# A minibinder for a Lactococcus bS18 acetyltransferase

A lysine on one of the target's helices marks this site, with acidic and polar side chains of the starting binder gathered around it. The target is the [ribosomal protein bS18]-alanine N-acetyltransferase of Lactococcus, and the binder is a helical protein of 68 residues. All structures and outcomes here are computed, and none has been checked by experiment.

Target sequence: MMLTIRALDSSHEHPAEAIFEVLSSVYEYSPWSLEYLKKDLALPYSHYYVALDSDKIIGFLAITKLINEIEITNLAVCKAYQRQNIAHRLFALILEQSEEEMLNDSETTLFLEVRASNVIAQKLYQNLGFEAYHTRKNYYQDPVEDAILMRKLI

Starting binder: MDADEIVERYAEAIQHVARDDDDASYQAAVNLLRHFRRKVSDSVFEEFLEWLFEEHPDLERFFARTFR

Predicted complex (target, then binder):
């Protein structure tokens, strides 16, 4: 098994389909449609980082980056590959790239939202240095649930 | 960066993604609006929405269904 963590580039065939399969392996109903993935992958402010087992995408982290703000828009790792520190390695790549940009004397803040009931994900983000700063009432649907908004300054 | 520069940068980004007039592009625009909301006052945000929706009335309908 050869795990590689890198930015998604144009060399990967059918990346939207591969990422959709990762989401489908984790969720009964994917939070993002294949059509949305195709659109989002083409947007200039969207950036994707992938975990590869050889040539197969088995995990990803999607962000929106504008000005000095990064929003984590999606993160998923195939169930068979979970608990192997892959999510941490994906975040580490973003942190390394942001540190290189600090040469321009700019602070960057990372943001994310997570369901209030998802204590496992919240603990993961706390271990990554995120802190909760706000609660947005009834943000999520199916079921209705509050979002915990978290941030990390780097 | 001051408020005018922030508004200019988000206006450029949101107009860029909204050009295609489809649901996926509108979802991307709404995501950028959530970023923008965090960086400006309520009054600046409301003025920005008035300007934006004058140019993109179909985005306004999408926003009304989806923005939280």
């Amino acid at each position: 098994m050869m795990l590689t963590i890198r930015a998604l580039d144009s060399s990967h065939e059918h990346p939207a389909e591969a990422i959709f399969e990762v989401l489908s392996s984790v969720y009964e109903y994917s939070p993002w449609s294949l059509e949305y993935l195709k659109k989002d992958l083409a947007l200039p402010y969207s950036h994707y980082y992938v975990a590869l087992d050889s040539d197969k995408i088995i995990g990803f982290l999607a962000i929106t980056k504008l000005i000095n703000e990064i929003e984590i828009t999606n993160l998923a790792v195939c169930k068979a590959y979970q608990r192997q520190n892959i999510a941490h390695r994906l975040f580490a790549l973003i942190l390394e790239q942001s540190e290189e940009e600090m040469l321009n004397d700019s602070e960057t803040t990372l943001f994310l939202e997570v369901r209030a009931s998802n204590v496992i994900a919240q603990k993961l983000y706390q271990n990554l240095g995120f802190e909760a700063y706000h609660t947005r009432k009834n943000y999520y649907q199916d079921p209705v649930e509050d979002a915990i908004l978290m941030r990390k300054l780097i | 960066m001051d408020a005018d520069e922030i508004v200019e940068r988000y206006a450029e980004a949101i107009q860029h993604v909204a050009r295609d007039d489809d649901d996926a592009s509108y979802q991307a625009a709404v995501n950028l609006l959530r970023h923008f909301r965090r960086k400006v006052s309520d009054s600046v945000f409301e003025e920005f929405l008035e300007w934006l929706f004058e140019e993109h009335p179909d985005l306004e309908r999408f926003f009304a269904r989806t923005f939280r």

Each step makes one or more swaps in the parent, the best design up to that point, and is compared with it.

## 1. I6->K + A28->I + R37->Q

Against the starting design, I6->K + A28->I + R37->Q is computed to be strongly positive for binding, and it becomes the parent. In helix 2, A28 only grazes the target's Y36 and L43, whereas isoleucine packs against Y36, K39, D40 and L43. In helix 1, K6 adds a salt bridge to the target's E69. Q37 merely brushes the target's R136. Better filling and charge pairing are both plausible causes, but the swaps cannot be credited separately.

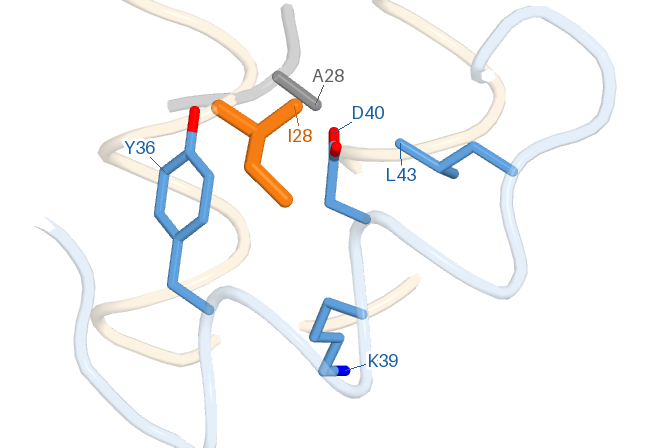
A28->I beside the target's Y36, K39, D40 and L43, with the old side chain gray, the new one orange and target residues blue. Only one of the repeated predictions is pictured each time, with dashes for its possible hydrogen bonds; the text follows the consensus of the predictions, so the two can differ.

## 2. Y10->K

Owing to Y10->K, the modelled complex weakens, so the parent stays. The tyrosine in helix 1 rests on the target's L66. Lysine gives that up and hardly reaches the target's E69, which suggests that covering the leucine is worth more than a loosely placed charge.

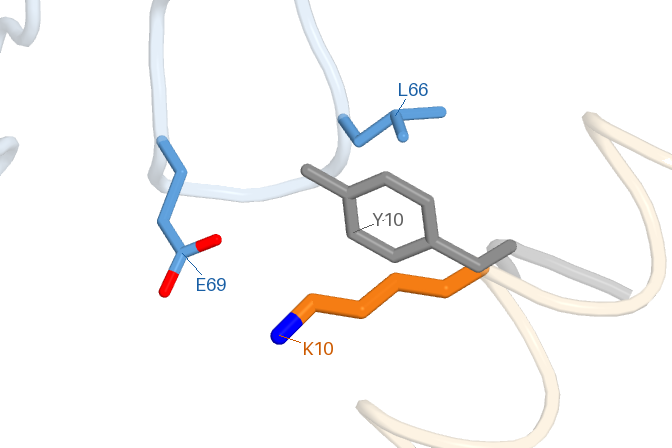
Y10->K with the target's L66 and E69.

## 3. A13->S

Benchmarked against the parent, A13->S is lower in predicted binding and is dropped. A13, in helix 1, packs on the target's Y45 and L66 and makes a backbone hydrogen bond to Y45. Serine keeps only glancing contacts, and the binder's V17 leaves the target's L43. A hydroxyl seems to suit this close, nonpolar spot poorly.

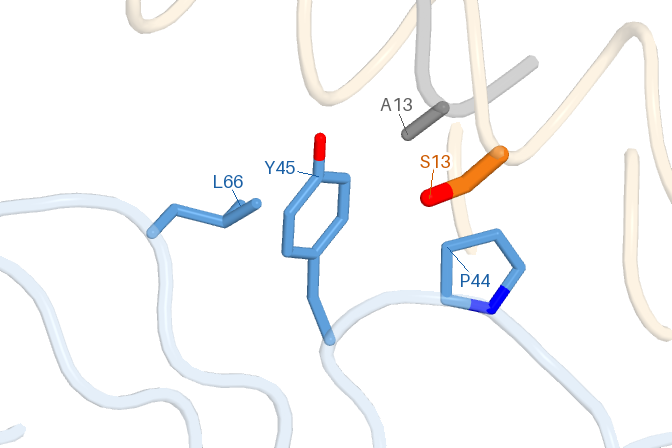
A13->S with the target's P44, Y45 and L66.

## 4. S25->D + I28->E + R34->Q

For the binder carrying S25->D + I28->E + R34->Q, predicted association is heavily disfavored, and the parent stays. The variant cannot be placed reliably on the target. In the parent, S25 hydrogen-bonds to the target's K39, I28 fills the patch between Y36 and L43, and R34 skims Y139. Putting glutamate into that patch, next to the target's acidic D40, is a likely cause, though it is not tested alone.

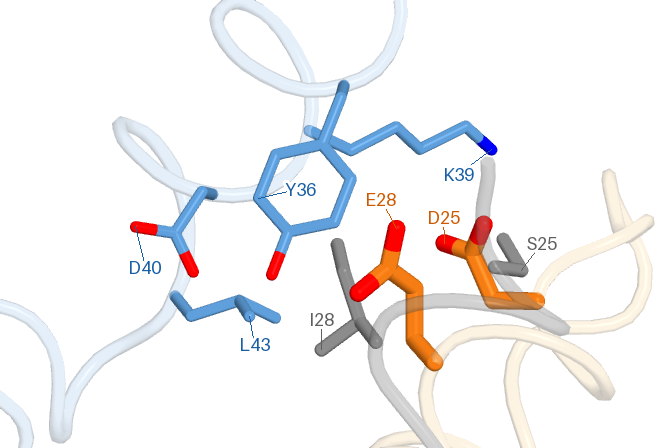
I28->E and S25->D laid onto the parent's pose, with the target's Y36, K39, D40 and L43.

## 5. R9->A

Carrying R9->A, the binder is predicted to interact more strongly, and this variant becomes the parent. Both arginine and alanine pack on the target's I67 from helix 1, and the binder's E5 loses its packing there. The contacts do not explain the gain; a small, uncharged side chain may simply sit more easily against isoleucine.

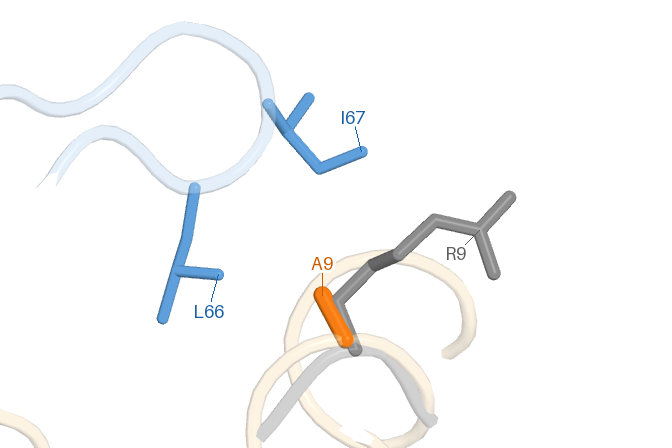
R9->A with the target's L66 and I67.

## 6. A9->E + R38->Y

A9->E + R38->Y computes as negative for binding and is not kept. E9 adds packing on the target's L66 and a hydrogen bond to the I67 backbone, but the binder's A13 loses L66. In helix 2, Y38 trades the arginine's salt bridges with the target's E71 and E113 for packing on R136 and Y139, while keeping L149. Either swap could be responsible.

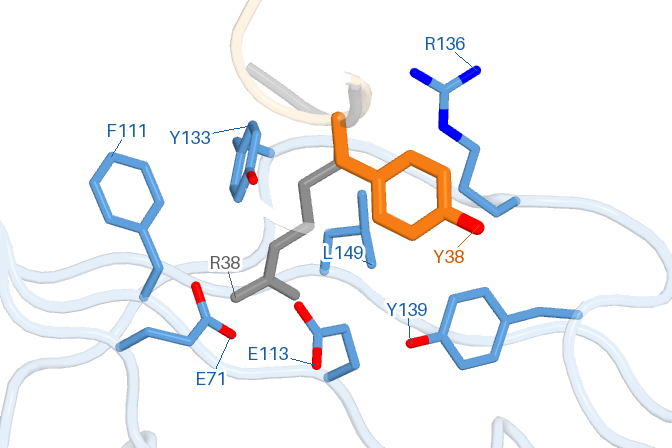
R38->Y among the target's E71, E113, R136, Y139 and L149.

## 7. R38->M

With R38->M, the modelled complex strengthens, giving a new parent. The salt bridges to the target's E71 and E113 disappear. Methionine packs on E113, R136, Y139 and L149, and its backbone hydrogen-bonds to the target's Y133. Despite the nearby acids, this pocket apparently needs no positive charge from position 38, and a flexible nonpolar chain fits it well.

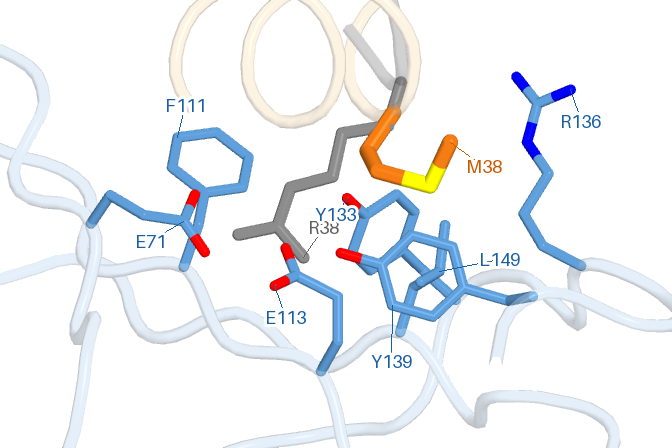
R38->M among the target's E71, E113, Y133, R136, Y139 and L149.

## 8. F67->Y

Set against the parent, F67->Y is about equal in predicted binding, and the parent stays. Neither ring makes lasting contact with the target from the binder's C-terminal loop, so the added hydroxyl has no partner there.

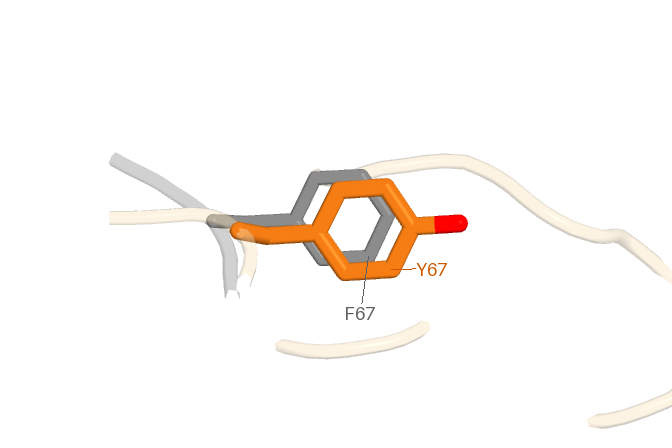
F67->Y, with no target residue close enough to be drawn.

## 9. E5->Q + L32->R + M38->V

With E5->Q + L32->R + M38->V, computed association is on par with the parent, which is retained. Position 5 grazes the target's I67 either way. In helix 2, R32 exchanges leucine's packing on the target's Y45 for hydrogen bonds to S46 and the P44 backbone. V38 keeps only Y139 of methionine's partners. Gains and losses may cancel, so none of these swaps is shown to be neutral alone.

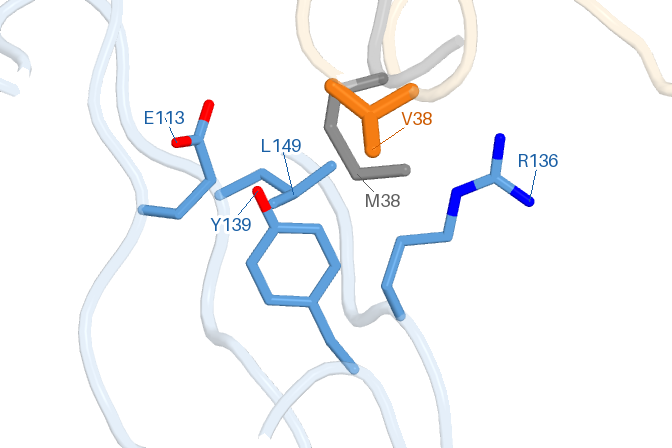
M38->V with the target's E113, R136, Y139 and L149.

## 10. E5->Q + Y10->P

Carrying E5->Q + Y10->P, the binder is predicted to interact far more weakly, with no dependable bound structure, and is discarded. E5->Q was tolerated among the swaps of step 9, so suspicion falls on the proline. It removes the ring that covers the target's L66 and, lacking a backbone NH, probably disrupts the middle of helix 1.

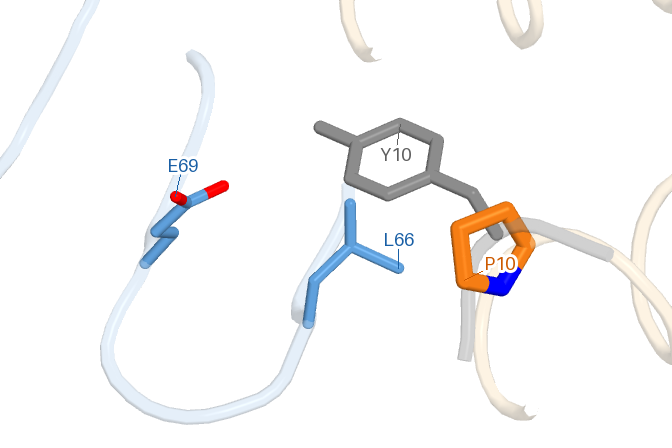
Y10->P with the target's L66 and E69.

## 11. A13->N + N31->R

The computed effect of A13->N + N31->R on binding is negative, and the parent stays. In helix 2, R31 keeps the hydrogen bond to the target's Y36 and adds a salt bridge to D40 and packing on T73. N13 still touches the target's Y45 but loses the backbone hydrogen bond and L66, while the binder's I28 comes off L43. The result echoes step 3, although the arginine may share the blame.

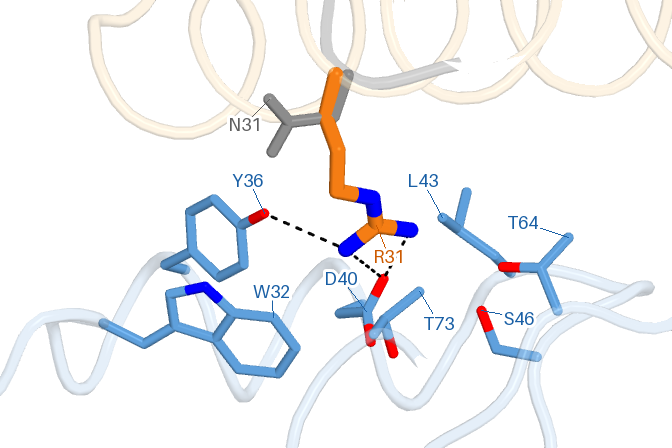
N31->R with the target's Y36, D40 and T73.

## 12. A9->E + D20->S

Owing to A9->E + D20->S, the predicted complex weakens, and neither swap is kept. Serine cannot maintain the salt bridge from the binder's loop to the target's K39. E9 again hydrogen-bonds to the target's I67 backbone while the binder's A13 loses L66. Both variants with E9 have fallen behind, which hints that it disturbs helix 1, but each carries a second swap.

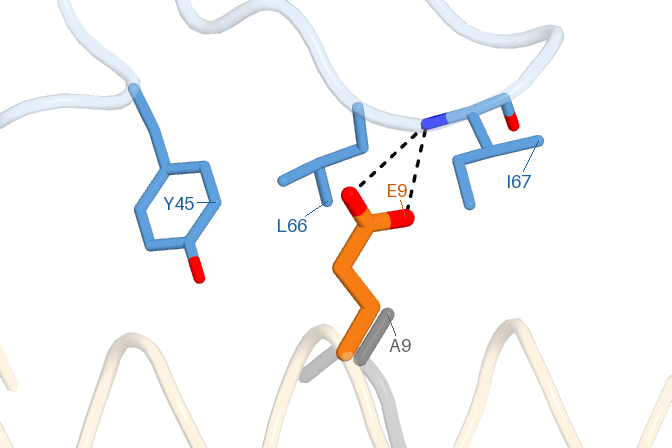
A9->E with the target's Y45, L66 and I67.

## 13. M38->F + K39->P + D42->E

Benchmarked against the parent, M38->F + K39->P + D42->E is far lower in predicted binding and is dropped. F38 packs on the target's F111, E113 and L149 but loses R136, Y139 and the hydrogen bond to Y133. Replacing the binder's K39 removes a salt bridge to the target's E71 and packing on F111. In helix 3, E42 fails to keep aspartate's salt bridge to the target's R136. The cost cannot be divided among these losses.

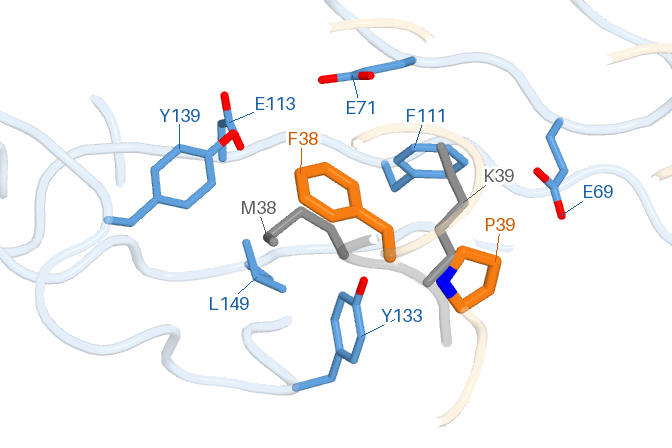
M38->F and K39->P with the target's E69, E71, F111, E113 and L149.

## 14. Y10->F + I28->N + N31->Q

For Y10->F + I28->N + N31->Q, modelled association is strongly disfavored, no trustworthy pose emerges, and the parent stays. F10 keeps a ring that could cover the target's L66, and Q31 keeps an amide that could bond to Y36. Asparagine at 28 is the sharpest chemical change, making a well-packed nonpolar residue polar, so it is the leading suspect, as E28 was in step 4.

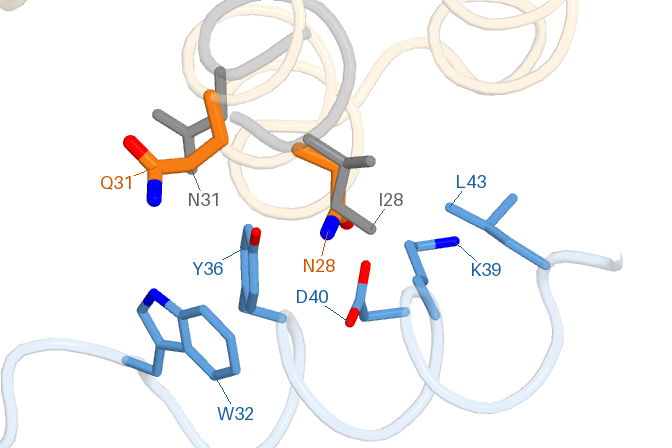
I28->N and N31->Q with the target's Y36, K39, D40 and L43.

## 15. H35->K

Carrying H35->K, the binder forms a weaker predicted interaction, and the histidine is retained. H35 packs on the target's E71 from helix 2. Lysine forms salt bridges with E71 and E113, while the binder's M38 loses its backbone hydrogen bond to Y133. The contacts give no clear explanation, though stripping water from these charges may cost more than pairing them returns.

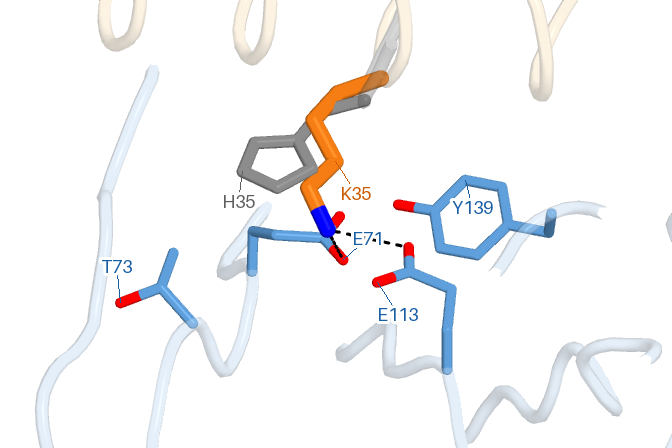
H35->K with the target's E71, T73, E113 and Y139.

## 16. Q27->L

Q27->L computes as flat for binding, leaving the parent in place. Both side chains pack on the target's Y36 from helix 2, so polarity seems to matter little here. The binder's M38 again loses its hydrogen bond to Y133, this time without evident cost.

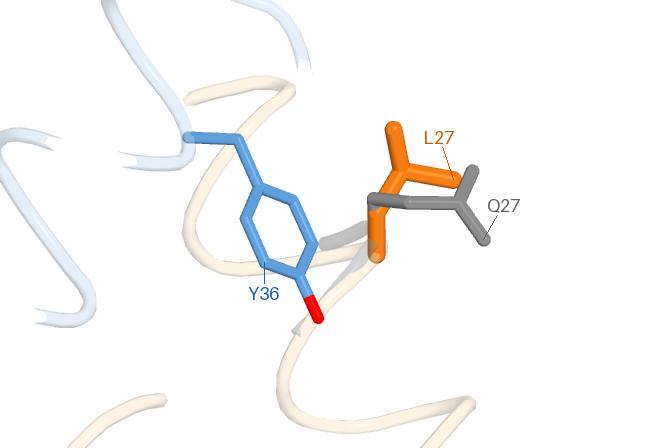
Q27->L with the target's Y36.

## 17. D22->N + A24->G

Owing to D22->N + A24->G, the modelled complex weakens sharply, and the variant is discarded. Neutral N22 loses the loop's salt bridge to the target's K39. A24 packs on the target's E35 and K39, whereas glycine only skims E35 and Y36 and may also loosen helix 2. Both swaps withdraw contact from the same lysine, and either could matter.

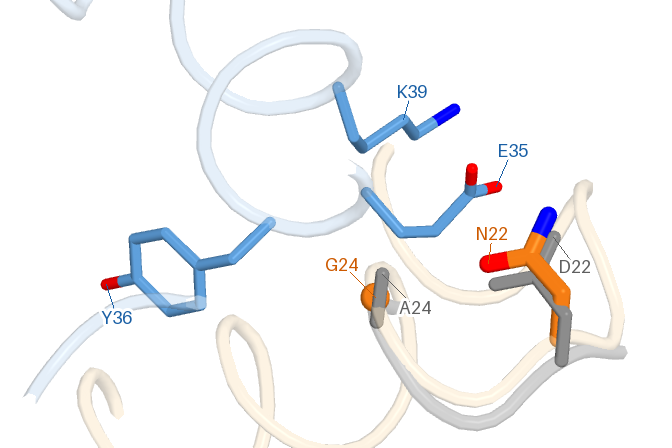
A24->G and D22->N with the target's E35, Y36 and K39.

## 18. D22->E + M38->P

Compared with the parent, D22->E + M38->P is higher in predicted binding and replaces it. E22 preserves the salt bridge to the target's K39. P38 packs only on L149, but its neighbors gain hydrogen bonds: the binder's Q37 and R34 backbone to the target's R136, and the binder's H35 to E113. Proline late in helix 2 may let this segment settle differently, although the two swaps are not separated.

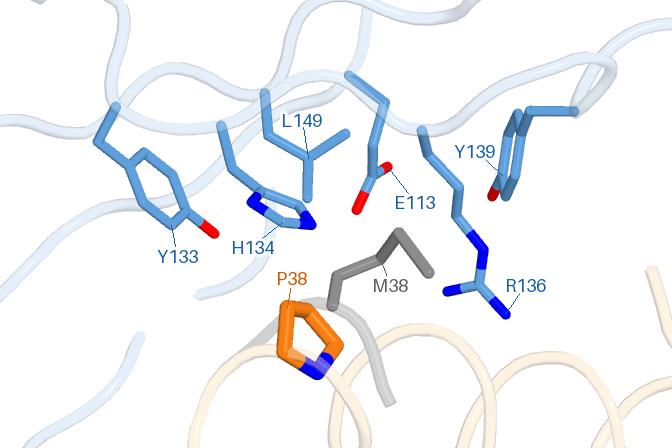
M38->P with the target's E113, Y133, R136, Y139 and L149.

## 19. F67->Y

For the binder carrying F67->Y, predicted association is on par with the parent, and the swap is not kept. In this parent, F67 brushes the target's R136, and tyrosine packs against it and adds a hydrogen bond. A new contact from a possibly mobile tail may be worth little.

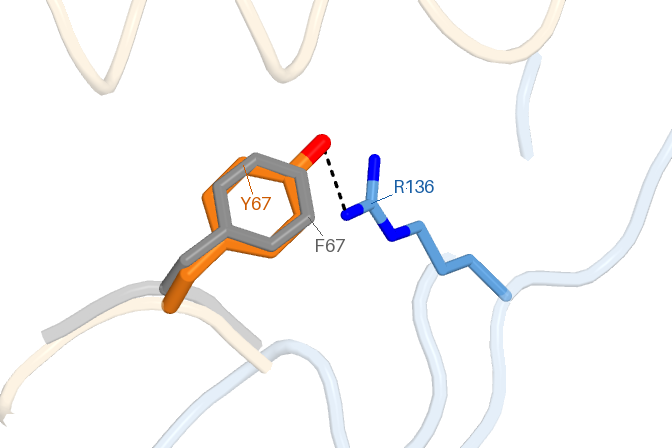
F67->Y with the target's R136.

## The final design

The best design comes from step 18. It carries I6->K + R9->A + D22->E + A28->I + R37->Q + M38->P, has a confidently modelled interface and is predicted to bind far better than the start.

Final binder: MDADEKVEAYAEAIQHVARDDEDASYQIAVNLLRHFQPKVSDSVFEEFLEWLFEEHPDLERFFARTFR

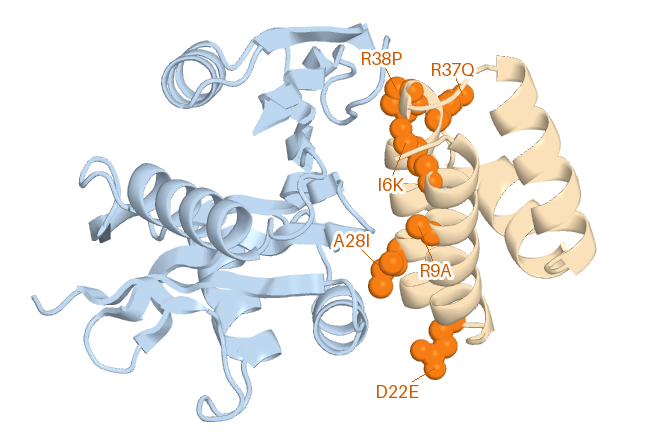
The final complex, target pale blue and binder pale orange, with side chains that differ from the start as orange spheres.

## What this target wants from a binder

The predictions favor a nonpolar core on two helices. Helix 1 does best with alanine at 9 and 13 and tyrosine at 10, against the target's Y45, L66 and I67. On helix 2, isoleucine at 28 fills the patch between the target's Y36 and L43, though the evidence there comes from combined swaps.

Around that core, the favored design has acids at 20 and 22 for the target's K39, alanine at 24, and lysines at 6 and 39 for the target's E69 and E71. Histidine is preferred to lysine at 35. Position 38, facing the target's L149, does well with methionine, or with proline alongside E22. Positions 27 and 67 tolerate the swaps tried.

The predictions argue against polar residues at 13 or 28, lysine or proline at 10, and combinations that remove the charge at 20, 22 or 39. Extra salt bridges and hydrogen bonds are a poor guide on their own, since several variants gain them with no rise in predicted binding.